Q: The target is a DUF2325 domain-containing protein from unclassified Clostridium, and the sequence may be one domain of it.
Target sequence: MKKAIVAKRITIVGGNENWVKKLRQEFLNWKFVSASVSSAVDNMSILKAERVILFTDTLGHSNYYKFMQTIQSHHIPFSFLHGVNIERNIIQIYDDIFENK
Starting binder: GIEELIKLAKKALIEGMKGTGLVSPEAILKSPVTEILVEYDKNGNPKALIIYLEIDGEEYIALVAVDKEENKIPIFVVYRNAIVASKTFPIKQ

Here is the predicted structure of the unmutated complex.
């Protein structure tokens, strides 16, 4: 599963610090965006993504609506994920990309 | 407050699902909030919400933000990784 998605352009929004650190080490093509910072670089990461993953564990941050506006206007595929199990999250990302959920 | 923002999210969902036949306005209005995540500003006012609704056994997720700079309340409702409603309301005094 990891090999199938390692080359994909995935943008991760939010997430637990420990997960993000582990994901950065394994998925060098992925982009990681903080839910608390909005910038032109972050918008480009979303626009170029094959799929945007939004972690809902970040409490109701106001920047999420701006990311959703970009996703909606450009029809970018996205998934909401939650929870702390990195292996289950990787399986879900794979399923969302390849099983059209 | 929070209760009014929940009502706006339900209003947005009713408008977005109108004519789809998937959910009724009555089911949406009566739907319980199963979880809510609230971010507050420094004055203790709600700034952003993630609202989980259960409608007919299915999970809907509403994203609500209060943008005081642009005087608007943008709302998105998500069902099964798709935006099913999107509406922006003005902030009332």
């Amino acid at each position: 599963m990891k090999k199938a998605i390692v080359a994909k352009r995935i943008t991760i929004v939010g997430g637990n610090e420990n997960w993000v650190k582990k994901l950065r080490q394994e998925f060098l093509n992925w982009k990681f965006v903080s839910a608390s910072v909005s910038s032109a670089v972050d918008n480009m990461s979303i626009l170029k993504a094959e799929r945007v993953i939004l972690f809902t564990d970040t409490l109701g941050h106001s920047n999420y609506y701006k990311f959703m506006q970009t996703i909606q206007s450009h029809h970018i595929p996205f998934s909401f994920l939650h929870g702390v199990n990195i292996e289950r999250n990787i399986i879900q990302i794979y399923d969302d990309i390849f099983e059209n959920k | 407050g929070i209760e009014e923002l929940i009502k706006l999210a339900k209003k947005a969902l009713i408008e977005g699902m109108k004519g789809t036949g998937l959910v009724s306005p009555e089911a949406i209005l009566k739907s319980p909030v199963t979880e809510i995540l609230v971010e507050y500003d420094k004055n203790g006012n709600p700034k952003a919400l993630i609202i989980y609704l259960e409608i007919d056994g299915e999970e809907y997720i509403a994203l609500v933000a209060v943008d005081k700079e642009e005087n608007k309340i943008p709302i998105f409702v998500v069902y099964r990784n798709a935006i099913v409603a999107s509406k922006t309301f003005p902030i009332k005094q």
The structures and the binding outcomes discussed here are all computed from models of the two chains together, and none is measured. Predict the consequence of L37N plus I50F for target engagement.

A: Probably stronger engagement, so both edits go into the working design. L37 (strand 1) and I50 (strand 2) each make only slight contact with the target's T56. In the new model, N37's side chain H-bonds to the T56 backbone, and F50 packs against the target's T56, H61, Y64 and F80. The likely reason is that a polar side chain and a broad aromatic ring use this surface better than two aliphatic ones, though the trial doesn't separate them.

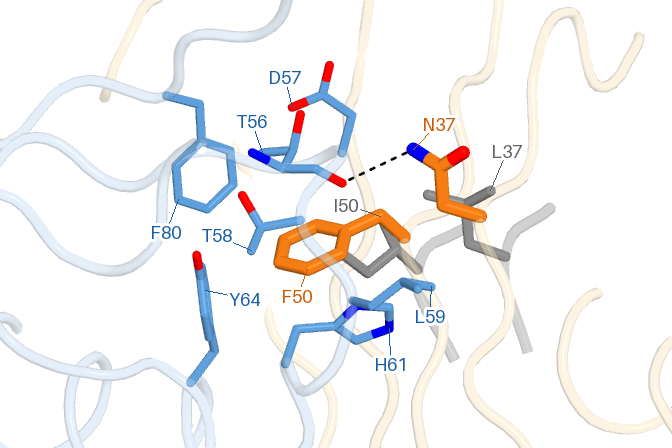
Close-up of L37N and I50F, with the old side chains gray, the new ones orange and the target's residues, including T56, H61, Y64 and F80, blue. In every panel, a dashed line is a polar contact in that particular model; the text follows the consensus of the predictions, so the two can differ.

Q: I'd be much obliged if you could tell me whether Y52G, P74K, F76E and I83L together improve the affinity of this binder for the target.

A: No, predicted affinity drops, and by a lot. The working design stays as it was. In it, Y52 H-bonds to the target's T56, P74 packs on Y65, F76 covers Y65, M68, Q69 and Q72, and I83 sits against M68, Q72 and F78. With the edits, the model finds no placement it can trust. F76E plausibly hurts, since it puts a charge where an aromatic ring met M68, but four edits came at once.

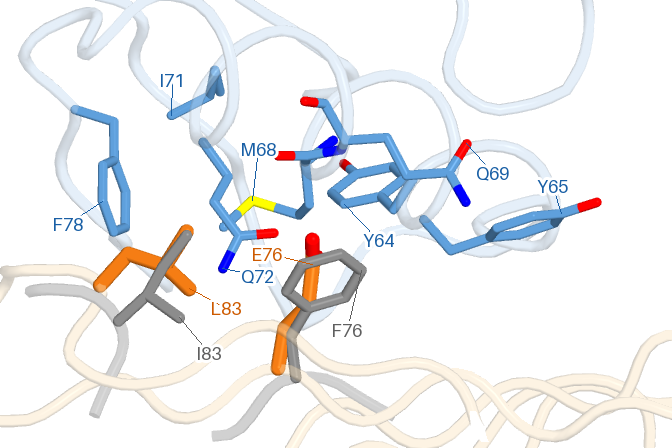
Close-up of F76E and I83L, the variant laid onto the earlier design's pose, with target residues including Y65, M68, Q72 and F78.

Q: How is binding affected by A65L with K72D?

A: Negatively, and strongly, according to the prediction. A65 (strand 3) packs on the target's Y65, while K72 (strand 4) only grazes that tyrosine. The variant has no reliable pose. Leucine may be too bulky beside Y65, and K72D also reverses a charge; the trial can't say which matters more. Neither edit is kept.

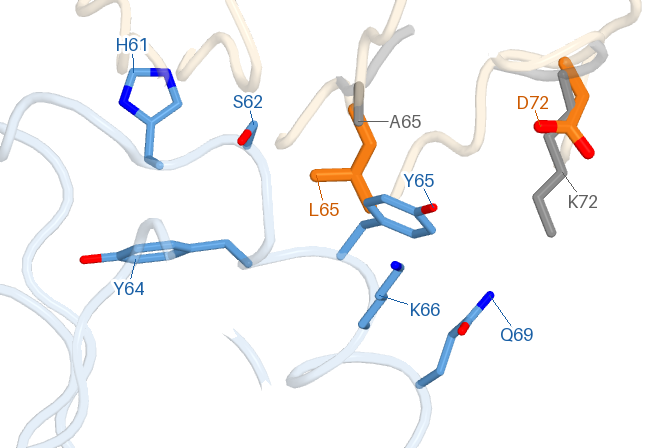
Close-up of A65L and K72D, the variant laid onto the earlier design's pose, with target residues including Y65 and Q69.

Q: Predict the consequence of A48V, F50M, A82E and S86L for target engagement.

A: Probably weaker engagement, so the working design is unchanged. Here the binder is modelled in a different place. A48 leaves the target's H61 and S62, and V48 meets Y94 instead; F50 gives up T56, H61, Y64 and F80, and M50 meets E87. E82 H-bonds to N18, and L86 packs among K22, L23, E26 and F27. Losing the aromatic ring at 50 may loosen the original placement, but the set doesn't isolate it.

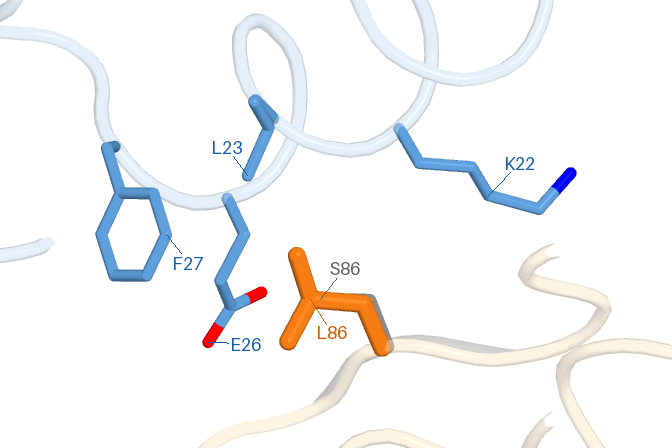
Close-up of S86L, the old binder laid onto the new pose, with target residues K22, L23, E26 and F27.

Q: I'd be much obliged if you could tell me whether S86K alone improves the affinity of this binder for the target.

A: No, predicted affinity drops. S86 (strand 5) has little contact with the target's Q72, whereas K86 both H-bonds to it and packs on it. Elsewhere, the binder's D67 loses its H-bond to the target's Y65. That loss may outweigh the gain, but the contacts don't settle it. The serine stays for now.

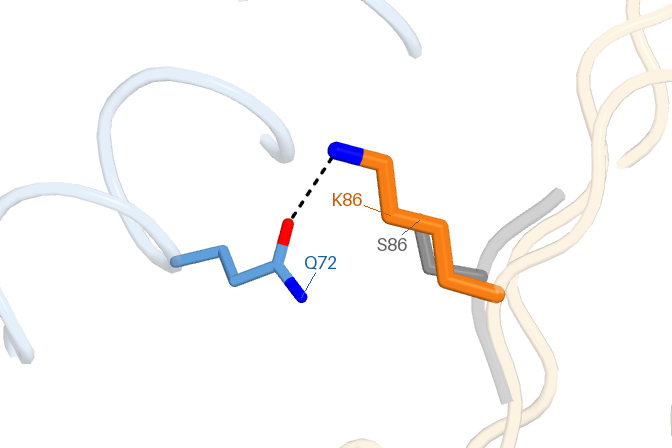
Close-up of S86K beside the target's Q72.

Q: How is binding affected by F76A?

A: Negatively, and by a large margin in the prediction. F76 (strand 4) packs against the target's Y65, M68, Q69 and Q72. As a single edit, this one is clear: shrink the ring to a methyl group and the model no longer places the binder confidently. The probable reason is lost nonpolar contact area. F76 stays.

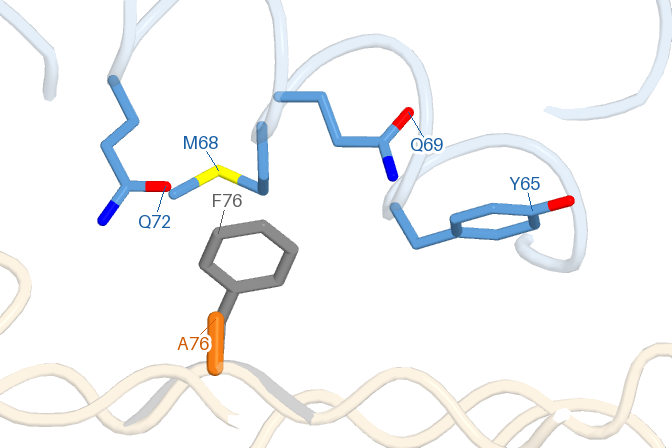
Close-up of F76A, the variant laid onto the earlier design's pose, with the target's Y65, M68, Q69 and Q72.

Q: Predict the consequence of D67E and S86A for target engagement.

A: Probably much weaker engagement, and the working design stands. D67 (strand 3) H-bonds to the target's Y65 and packs on it; S86 has only marginal contact with Q72. The variant yields no dependable pose. Glutamate keeps the charge but is longer, so it may not fit the same spot by Y65. With S86A alongside, that remains a guess.

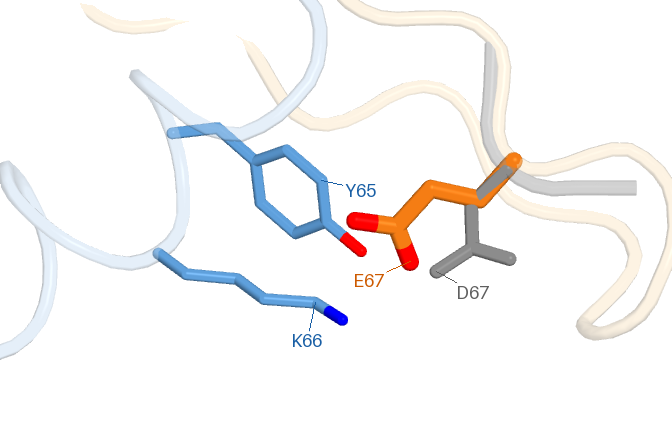
Close-up of D67E, the variant laid onto the earlier design's pose, with the target's Y65 and K66.

Q: I'd be much obliged if you could tell me whether E35R improves the affinity of this binder for the target.

A: Yes, predicted affinity improves, and R35 joins the working design. E35 (strand 1) has no steady contact with the target, while R35 packs on its H82. The longer side chain probably gains by reaching that histidine, and the edit was made alone, so the gain belongs to it.

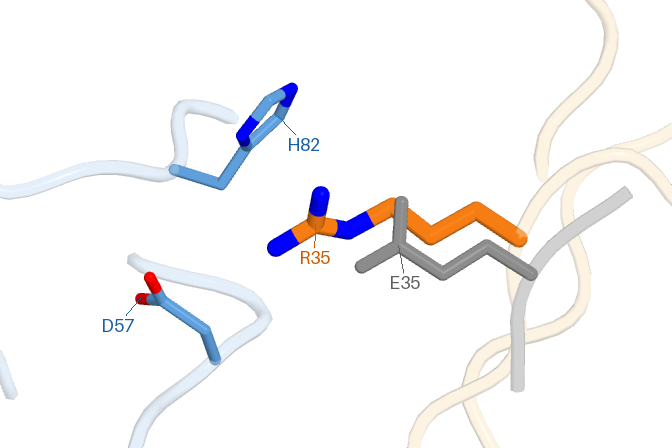
Close-up of E35R, with the target's D57 and H82.

Q: How is binding affected by L29E, F50T, I61V and I83K?

A: Very negatively, by prediction, and none is kept. L29 (helix 2) doesn't steadily touch the target, but the other three do: F50 on T56, H61, Y64 and F80; I61 (strand 3) on F80; I83 on M68, Q72 and F78. The new model has no trustworthy pose. A likely reason is that the set trades nonpolar surface for polar or charged groups, though no one edit can be blamed.

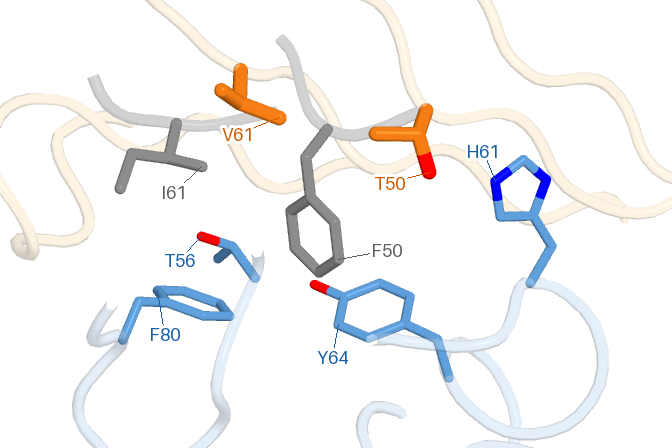
Close-up of F50T and I61V, with the target's T56, H61, Y64 and F80.

Q: Predict the consequence of L49I and F50I for target engagement.

A: Probably much weaker engagement, so F50 and L49 remain. I50 still packs on the target's T56 and now L59, but no longer on H61, Y64 or F80. L49's slight contact with H61 goes too. L63 gains F80 but loses Y65, A48 loses S62, and N81 gains an H-bond to the F80 backbone. Isoleucine probably can't replace the broad face of phenylalanine here, although L49I came with it.

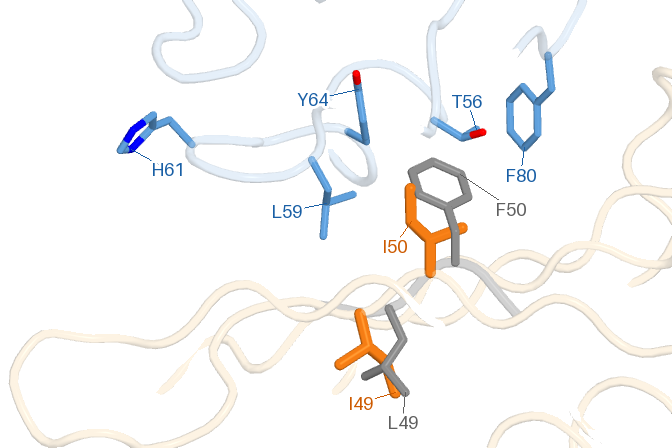
Close-up of L49I and F50I, with target residues including T56, L59, Y64 and F80.

Q: I'd be much obliged if you could tell me whether A48P, F50M, A65P and F76Y improve the affinity of this binder for the target.

A: No, predicted affinity drops sharply, and the working design is untouched. A48 packs on the target's H61 and S62, A65 on Y65, F50 on T56, H61, Y64 and F80, and F76 on Y65, M68, Q69 and Q72. No confident placement survives. Prolines at 48 and 65 probably disturb the strands, since proline lacks the backbone NH that strand pairing uses. F50M and F76Y can't be judged separately.

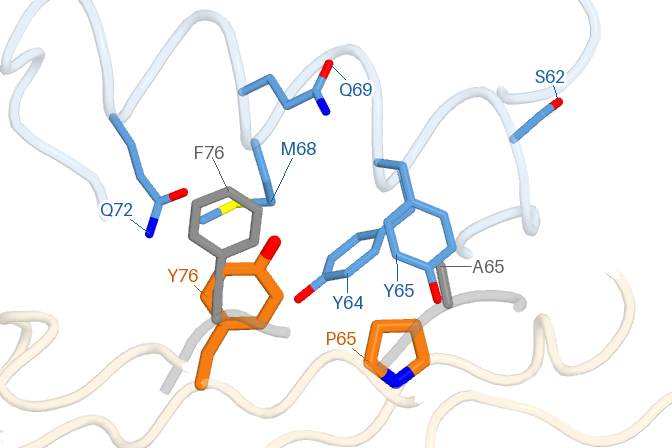
Close-up of A65P and F76Y, with target residues including Y65, M68, Q69 and Q72.

Q: How is binding affected by L49Y and N81Y?

A: Negatively, and heavily, the model predicts. L49 lightly touches the target's H61, and N81, in a loop, packs on S79. Afterwards the pose can't be relied on. Both edits install a much larger side chain, and crowding is a reasonable guess, but which tyrosine does the harm is unknown. Both are left out.

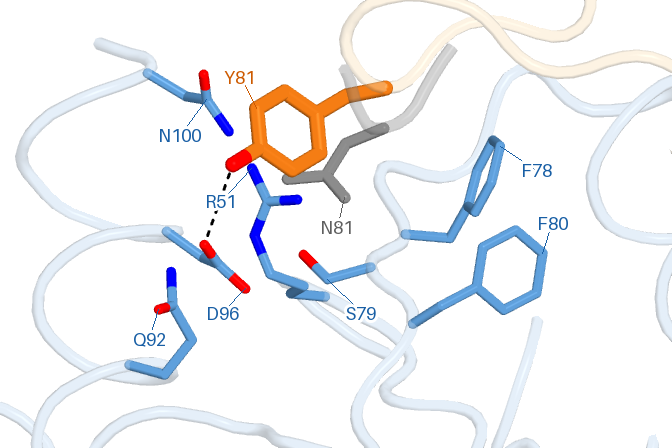
Close-up of N81Y, with target residues including S79, F80 and D96.

Q: Predict the consequence of L63F and P74L for target engagement.

A: Probably far weaker engagement, and the working design keeps L63 and P74. L63 (strand 3) packs on the target's Y64 and Y65, and P74 (strand 4) on Y65. The variant has no settled pose. Both replacements are nonpolar, so lost greasiness isn't the explanation; extra bulk around Y65 might be.

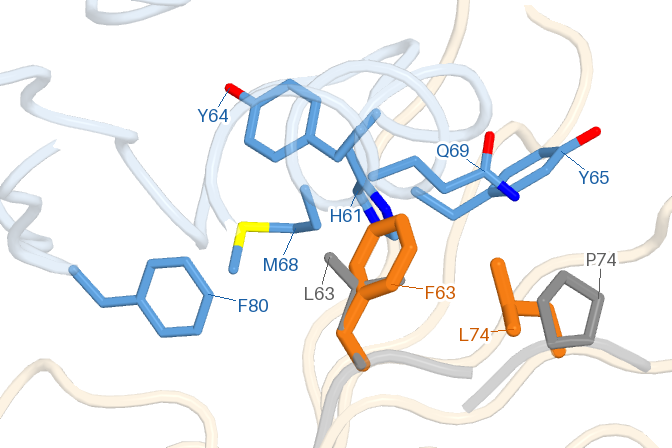
Close-up of L63F and P74L, the variant laid onto the earlier design's pose, with target residues including Y64 and Y65.

Q: I'd be much obliged if you could tell me whether R35Q, A48R, I61A and A82F improve the affinity of this binder for the target.

A: No, predicted affinity drops by a large margin, so all four are set aside. R48 does gain contacts: H-bonds to the target's N63 and the S62 backbone, and packing on S62 and Y65. But Q35 loses H82, K47 loses S62, F50 loses H61, and L63 swaps Y65 for F80. A61 still packs on F80, and position 82 barely changes. A61 offers less nonpolar surface, which may contribute, but the contacts don't fully explain so large a fall.

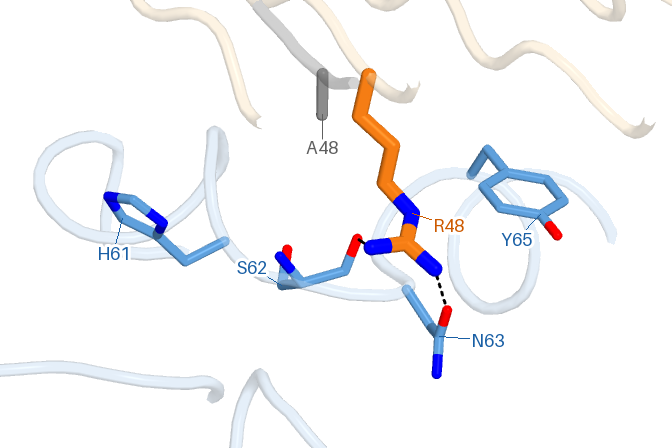
Close-up of A48R, with the target's H61, S62, N63 and Y65.

Q: How is binding affected by E39A?

A: Negatively, by prediction, so E39 stays. E39 (strand 1) packs on the target's G60 and S62, and its side chain H-bonds to the backbones of H61 and S62. A39 only packs on L59 and G60. R35 gains a salt bridge with D57, F50 gains L59 and L63 gains M68, while A48 loses H61 and S62 and F50 loses H61. Alanine can't make side-chain H-bonds, which probably accounts for much of the loss.

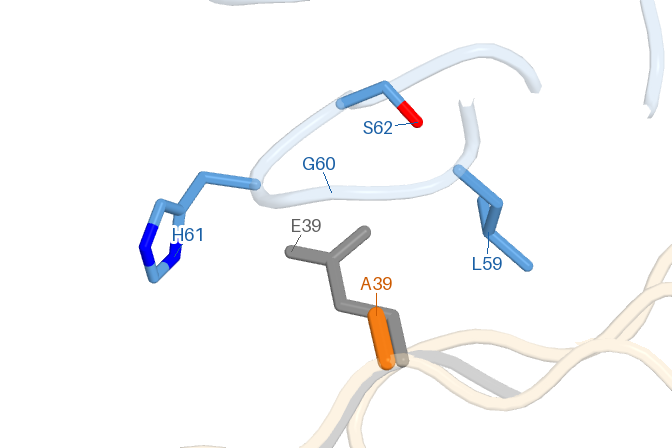
Close-up of E39A, with the target's L59, G60, H61 and S62.

Q: Predict the consequence of R35Y, L49F, Y52K and P74A for target engagement.

A: Probably much weaker engagement, and the working design holds. Y35 leaves the target's H82 and H-bonds to D57; K52 trades its H-bond with T56 for one with H82; A74 still packs on Y65. F49 makes no steady contact, K47 and A48 lose S62, and F50 loses H61. The new polar contacts evidently don't compensate in the model, but the contacts don't show which edit is decisive.

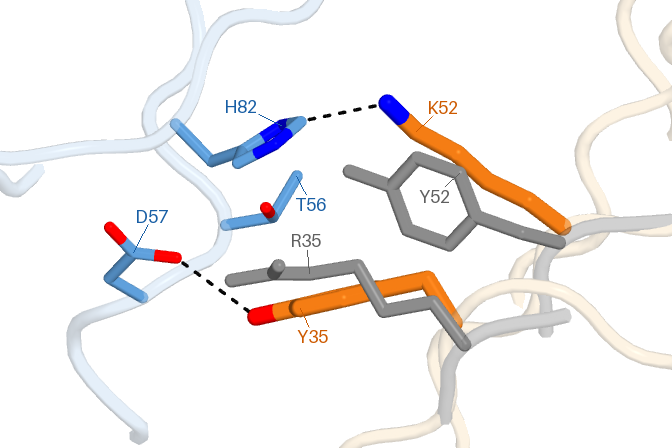
Close-up of R35Y and Y52K, with the target's T56, D57 and H82.

Q: I'd be much obliged if you could tell me whether R35N, A48Q, P74K and S86K improve the affinity of this binder for the target.

A: Yes, predicted affinity improves, and all four enter the working design. Q48's side chain H-bonds to the backbones of the target's S62 and Y64 and packs on Y64. K74 still packs on Y65, and K86 H-bonds to Q72. F50 gains L59, L63 gains M68, and E59 H-bonds to H82. There are costs: N35 loses H82, and E39 loses G60 and its H-bonds to the H61 and S62 backbones. Q48's polar reach is a plausible source of the gain, but it isn't isolated.

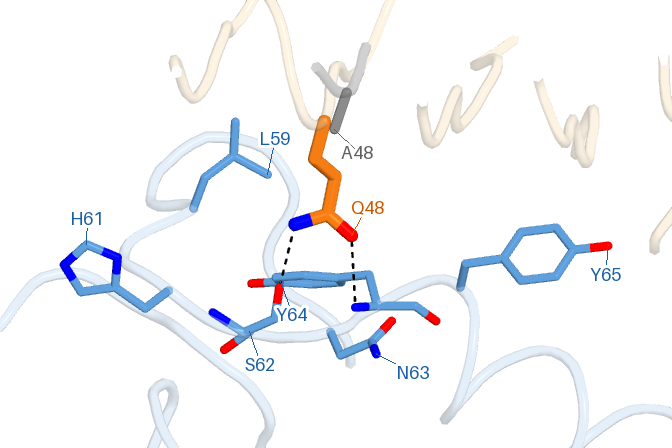
Close-up of A48Q, with target residues including H61, S62, Y64 and Y65.

Q: Which design is the overall best, then?

A: The working design as it now stands, with N35, N37, Q48, F50, K74 and K86 in place of the starting residues. It is predicted to bind far better than the start, in a confidently modelled pose.
Final binder: GIEELIKLAKKALIEGMKGTGLVSPEAILKSPVTNINVEYDKNGNPKQLFIYLEIDGEEYIALVAVDKEENKIKIFVVYRNAIVAKKTFPIKQ

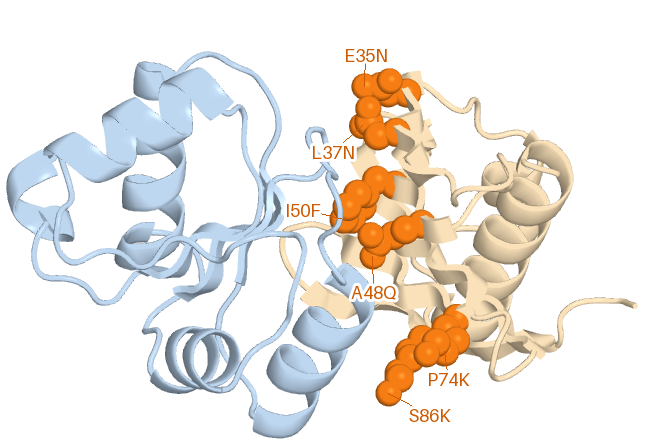
The whole final complex, target pale blue and binder pale orange, with the side chains that differ from the start as orange spheres.

Q: What does this target want from a binder?

A: The predictions favor a nonpolar core ringed by well-placed polar groups. F76 has the clearest support: alanine alone is very costly, and sets carrying glutamate or tyrosine there fail too. F50 should stay a broad aromatic over the target's T56, L59, Y64 and F80; sets with I, M or T in its place all do worse. Keep I61, L63, V78 and I83 nonpolar against the target's M68, F78 and F80, though V78 is never varied and the others change only in groups.

Around that core, keep E39, whose loss alone is harmful, and N37, which H-bonds to the T56 backbone. Q48 suits the S62 and Y64 backbones, whereas sets with V, P or R there fare worse. Y52, D67 and N81 are best left alone, on less certain evidence. Keep residue 65 small beside the target's Y65.

Some positions depend on context. At 35, arginine beats glutamate, yet asparagine sits in the best set without touching the target. K74 appears in both a losing and a winning set. K86 hurts alone but is part of the final design, so a new H-bond doesn't guarantee a gain. Above all, avoid shrinking or charging the nonpolar core, and avoid proline in the strands at 48 and 65.